Substitutions in a nanobody against molybdopterin synthase

The target is the molybdopterin synthase catalytic subunit from Gammaproteobacteria: MSNKTPTENIKISIQKSDFSIEKENNFLSNQAPETGAVVTFTGRVREFSEQPDVTGLFLEHYPGMTEKSLKRIIEQAQQRWDIQRISVIHRIGSLAVEDQIVFVGVSSAHREAAFEAARYIMDYLKTEAPFWKKEITRSGEHWVEAREKDQTARARWSAPD

The starting nanobody, numbered sequentially along its chain like the target: QVQLVETGGGLVQAGGSLRLSCAASGNTFGIAAMGWYRQAPGKQRELVAAITSKGITAYADSVQGRFTISRDNAKNAVYLQMNSLTPEDTAVYFCNALQLIPRPFEGRKDYWGQGTQVTVSS

All structures and outcomes here are computed predictions, and none has been confirmed by experiment.

1. Does K54→M/P102→W reduce how well the binder is predicted to hold onto the target? Yes, the predicted hold is reduced, and the starting sequence remains the baseline. In that baseline, binder K54 in CDR2 only grazes target E145, while P102 in CDR3 lies at the edge of target K134 and W143. The new design has no reliable pose, so its contacts cannot be read. Losing a positive charge near a glutamate could matter, as could swapping a loop-stiffening proline for a bulky ring, but the two effects cannot be separated.

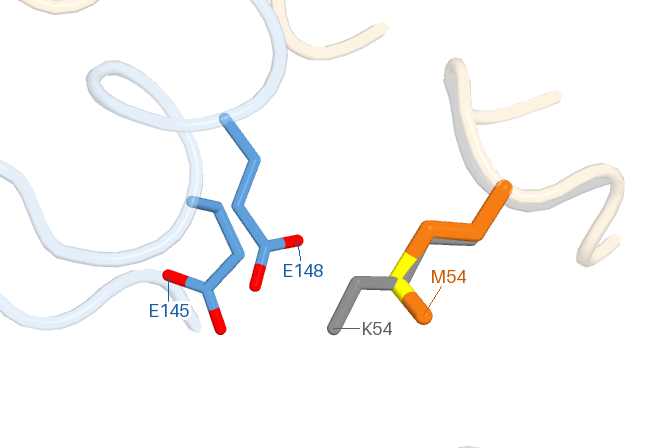
K54→M laid onto the baseline's pose near target E145 and E148, with the old side chain in gray, the new one in orange and target residues in blue. The close-ups each come from a single predicted structure, whose polar contacts are dashed; the text counts only contacts that most of the models share.

2. Would you keep the L98→F design or drop it? Keep it; predicted binding improves, and it becomes the baseline. Binder L98 in CDR3 rests against target Y62 and W132. Phenylalanine retains both contacts and also reaches target E60, and a broad, flat ring probably suits these aromatic neighbors better than a branched aliphatic chain. Nearby, binder P104 gains contact with target E141. The improvement comes even though binder N96 stops packing against target Y62 and binder R108 loses its hydrogen bond to the backbone of target H61.

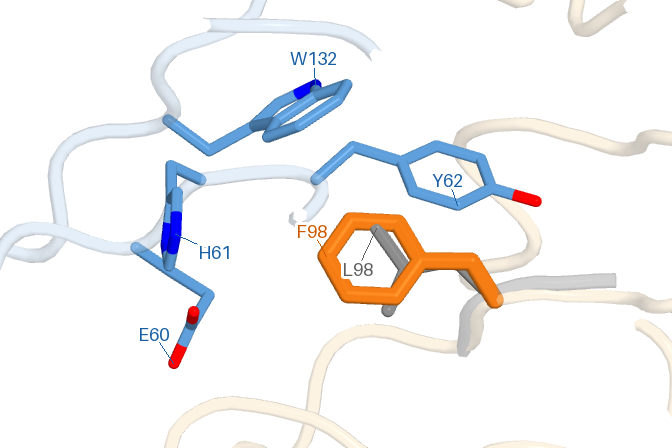
L98→F with target E60, H61, Y62 and W132.

3. Is the D110→H design predicted to be a poorer binder than the baseline? Yes, a poorer one, so the baseline stands. Binder D110, late in CDR3, has no consistent contact with the target, whereas histidine settles against target Y62. That added contact does not explain the decline. The substitution also removes a negative charge and may affect how the loop sits.

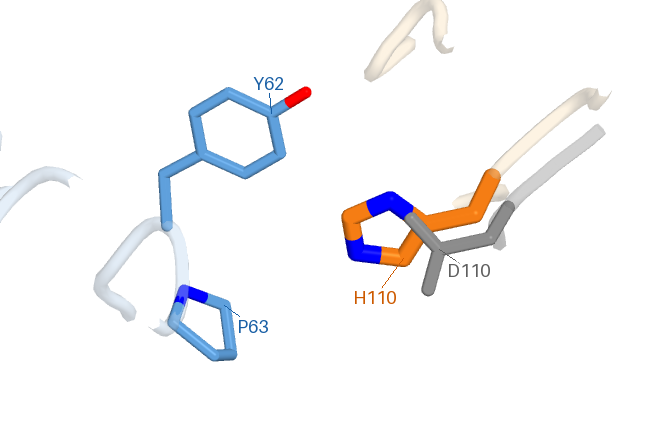
D110→H with target Y62 and P63.

4. Would A58→E/R108→A hurt the binder's predicted grip? No, it would improve it, and both substitutions enter the baseline. Binder A58 in CDR2 touches only target M65. Glutamate extends along that helix to target K68, S69 and R72, forming a hydrogen bond with S69 and a salt bridge with R72. An acid is a natural match for this basic patch. In CDR3, shortening R108 gives up a salt bridge with target E60 and contact with P63, though alanine still touches E60. Elsewhere, binder F98 gains target H61 and binder T52 loses target W132. The glutamate offers a plausible explanation, but neither substitution is tested alone.

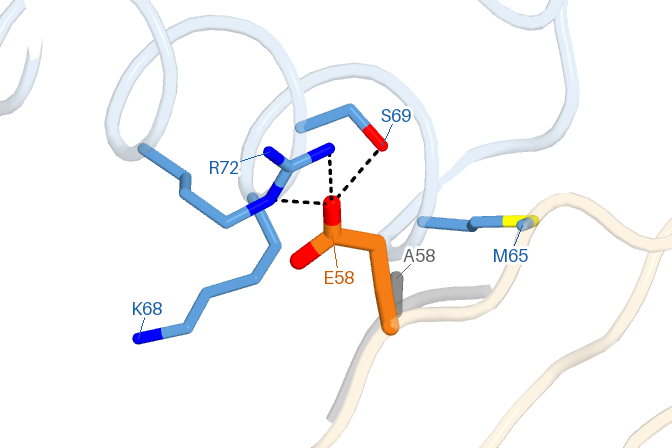
A58→E with target M65, K68, S69 and R72.

5. Does A32→L/G107→R hurt predicted binding? Yes, it does, and neither substitution is kept. Binder position 32 in CDR1 contacts target W132 as either alanine or leucine. In CDR3, G107 only brushes the target, while arginine lies against target F58 and forms a salt bridge with E60, but also approaches the like charge of target K16. Binder T52 and F98 pick up target W132 and P63, respectively. However, binder L100 loses target W132, and binder I101 loses its backbone hydrogen bond to target W143. Repulsion or a displaced CDR3 may outweigh the new salt bridge, and either substitution could be responsible.

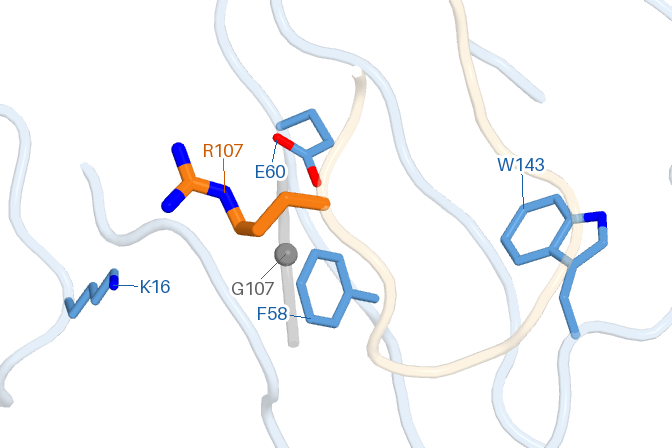
G107→R with target K16, F58, E60 and W143.

6. Does L100→R loosen the binder's predicted hold on the target? Yes, the hold is looser, so leucine stays. Binder L100 in CDR3 packs against two target tryptophans, W132 and W143. Arginine touches both and adds a salt bridge with target E145, while framework Y37 of the binder gains a hydrogen bond to the backbone of target P63. These gains do not account for the result. A compact, nonpolar side chain probably fits the tryptophans better than a long one whose charge is costly to shield from water.

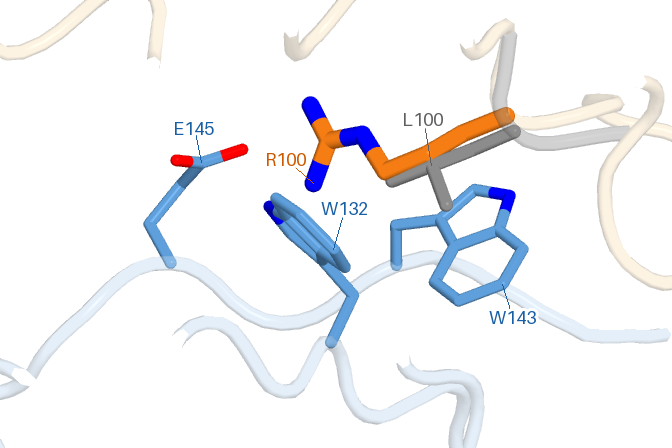
L100→R with target W132, W143 and E145.

7. Would you keep or drop T57→A/F105→G? Keep it; binding is predicted to improve, making this the new baseline. Binder T57 in CDR2 has only glancing contact with target M65 and R72, and alanine still grazes M65. Binder F105 in CDR3 skims target F58, S94 and K134, whereas glycine makes a backbone hydrogen bond to target E141. Removing a large, little-used ring may let the loop settle against that strand, although the contribution of each substitution is unknown.

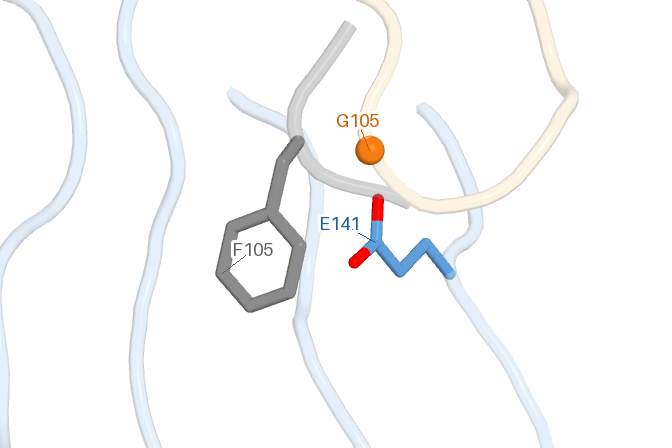
F105→G near target E141, with the old binder laid onto the new pose.

8. Is the A32→P design expected to bind more poorly than the baseline? No, it is predicted to be about equivalent, and the baseline keeps alanine. Both residues sit against target W132. With proline, binder K54 gains a hydrogen bond to the backbone of target T127, and the backbone of binder A108 bonds to target E60, while binder F98 loses contact with E60. This CDR1 position appears to accept a compact ring without benefiting from it.

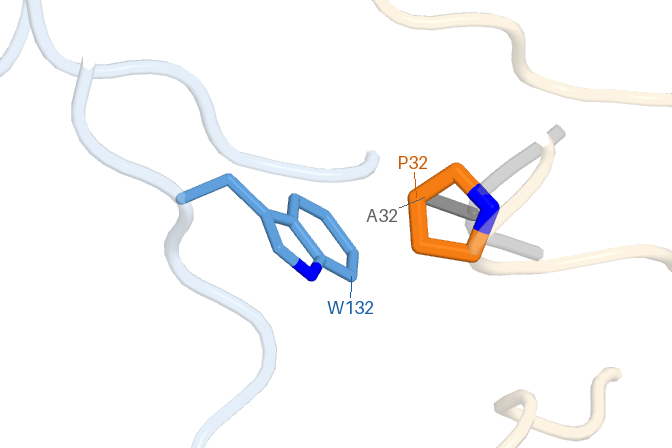
A32→P with target W132.

9. Would L100→Y weaken the binder's modelled grip? Yes, by a large margin, and the baseline is unchanged. Leucine nestles against target W132 and W143, but the tyrosine design yields no trustworthy pose. Aromatic neighbors evidently do not guarantee that another ring will fit. Since arginine also fares worse here, the likely lesson is that this spot has little tolerance for larger side chains with polar tips.

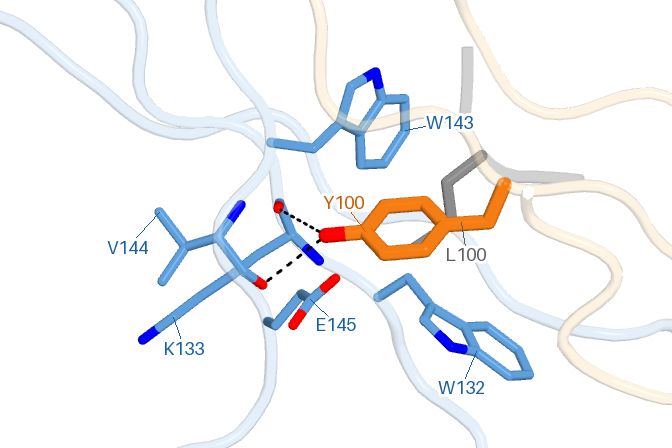
L100→Y with target W132, K133, W143, V144 and E145.

10. Does G105→Q hurt predicted binding? No, it is essentially unchanged, and glycine stays in the baseline. Binder position 105 makes the same backbone hydrogen bond to target E141 with either residue, and the glutamine side chain adds no contact. The bond therefore does not seem to require glycine's unusual flexibility.

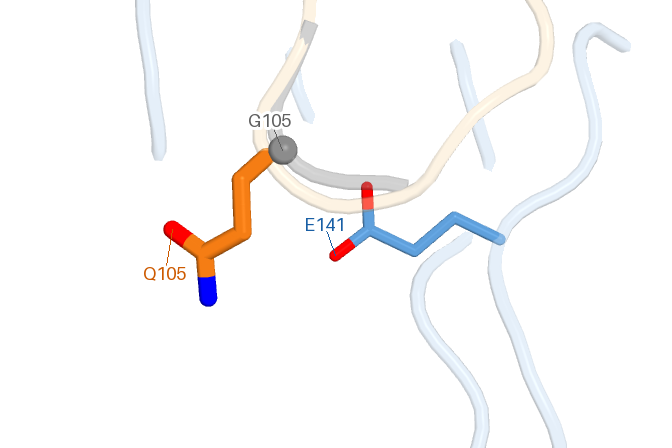
G105→Q with target E141.

11. Does T52→D/G105→R reduce the predicted hold on the target? Yes, the hold is reduced, and both substitutions are discarded. Binder position 52 in CDR2 still touches target M65 as aspartate, and now forms a salt bridge with target R147. Binder K54 also comes up against R147, bringing like charges together. Arginine at binder position 105 preserves the backbone bond to target E141. Although binder D61 gains a salt bridge with target K71, binder L47 loses target M65, F98 loses target E60, and I101 loses its backbone bond to target K134. The new charge pairs may come at the cost of the existing fit, but the blame cannot be assigned to one substitution.

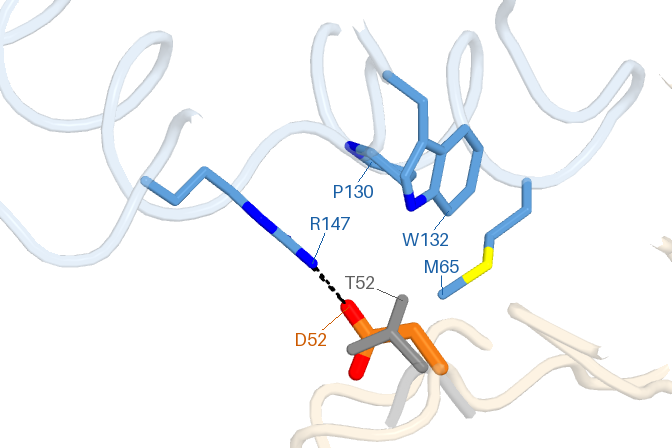
T52→D with target M65, P130, W132 and R147.

12. Is A32→I/I101→Y a design to keep or to drop? Drop it; predicted binding suffers. Isoleucine at binder position 32 touches target W132, just as alanine does. In CDR3, I101 makes backbone hydrogen bonds to target K134 and W143, and tyrosine retains only the one to W143. Side chains can disturb backbone bonds by shifting a loop, and added bulk at either position might do so here.

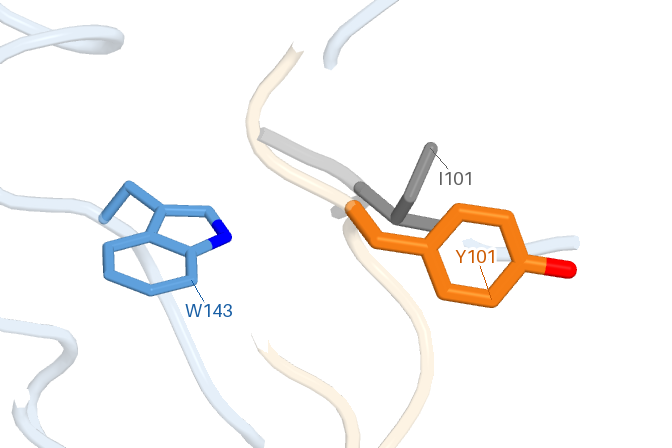
I101→Y with target W143.

13. Is the Y59→A design a poorer predicted binder than the baseline? No, it is roughly equivalent, and the baseline retains tyrosine. Binder position 59 in CDR2 only brushes target K68 with either residue. The ring apparently contributes little to the interface, though this says nothing about its role in the nanobody's own stability.

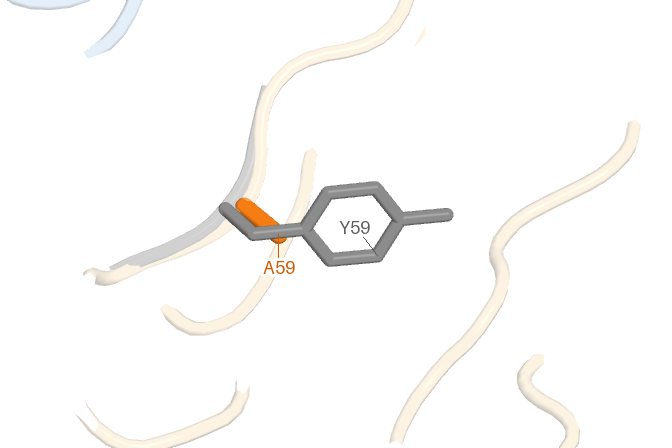
Y59→A, with no target residue close enough to be drawn.

14. Would G30→L/D110→H hurt the binder's predicted grip? No, it would improve it, and the pair joins the baseline. Binder G30 in CDR1 has no lasting contact with the target, but leucine reaches target W143, E145 and A146, where it can cover nonpolar surface. Binder D110 only grazes target Y62, and histidine packs against it. Because D110→H alone fares worse in design 3, it is tempting to credit the leucine. That comparison uses an earlier baseline, however, and G30→L is never tested alone, so the gain belongs to the pair.

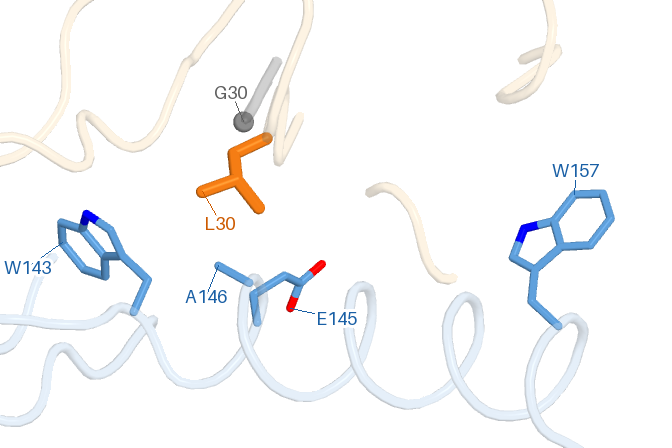
G30→L with target W143, E145, A146 and W157.

15. Does A32→F/R103→K hurt predicted binding? Yes, severely, and the baseline stands. Binder A32 lies against target W132, and R103 in CDR3 makes a backbone hydrogen bond to target K134. No dependable pose emerges for the new design. Lysine preserves the charge and could in principle make the same backbone bond, so crowding by phenylalanine is a reasonable suspicion. Leucine and isoleucine at position 32 also appear in poorer designs, but each has a second substitution, which leaves the cause unproven.

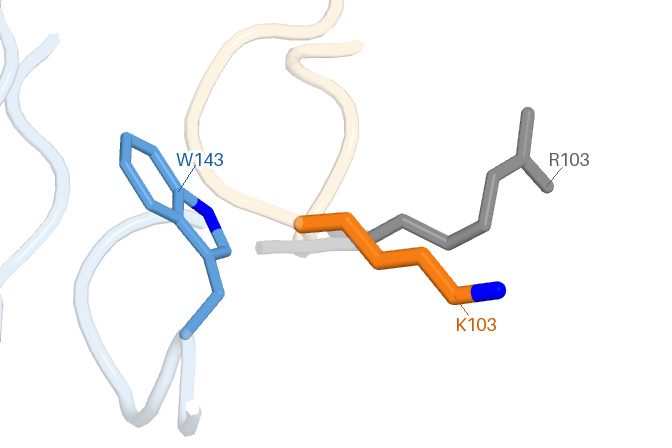
R103→K with target W143.

The best design overall is design 14, which carries G30→L/T57→A/A58→E/L98→F/F105→G/R108→A/D110→H. It has a confidently modelled interface and is predicted to bind far better than the starting nanobody.

Its sequence is: QVQLVETGGGLVQAGGSLRLSCAASGNTFLIAAMGWYRQAPGKQRELVAAITSKGIAEYADSVQGRFTISRDNAKNAVYLQMNSLTPEDTAVYFCNAFQLIPRPGEGAKHYWGQGTQVTVSS

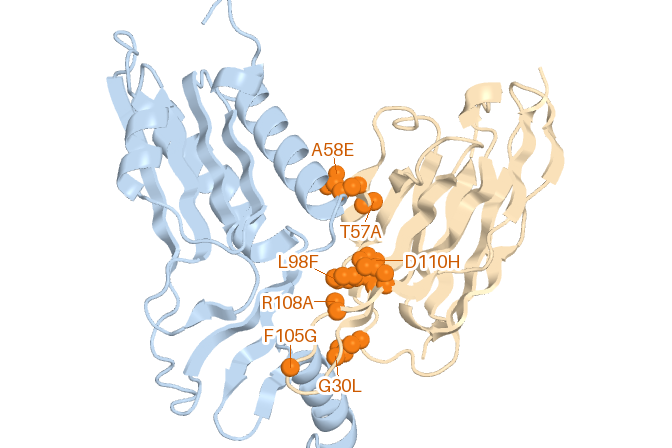
The whole final complex, with the target in pale blue, the binder in pale orange and side chains that differ from the start as orange spheres.

The predictions favor a binder that covers the target's aromatic residues Y62, W132 and W143 with closely fitting side chains. They prefer phenylalanine to leucine at binder position 98, against target Y62 and W132, and leucine to arginine or tyrosine at position 100, against the two tryptophans. A small residue at binder position 32, alanine or proline, suits target W132. Binder Y37 and N96 hydrogen-bond to target Y62, while binder L47, A50 and T52 cover target M65.

Around that core, the favored design places an acid at binder position 58, facing target K68, S69 and R72, and a nonpolar side chain at position 30, against target W143, E145 and A146, though each arrives with a partner substitution. It also keeps the backbone of binder residues 101, 103, 105 and 106 hydrogen-bonded to the target strands bearing K134, E141 and W143, with glycine or glutamine serving about equally at 105.

The predictions argue against enlarging binder L100 with polar-tipped residues and, less certainly, against bulk at position 32. They also discourage changes that break the CDR3 backbone bonds or bring positive charges near target K16 or R147. An added salt bridge is not enough on its own, since several designs gain one and are still predicted to bind less well.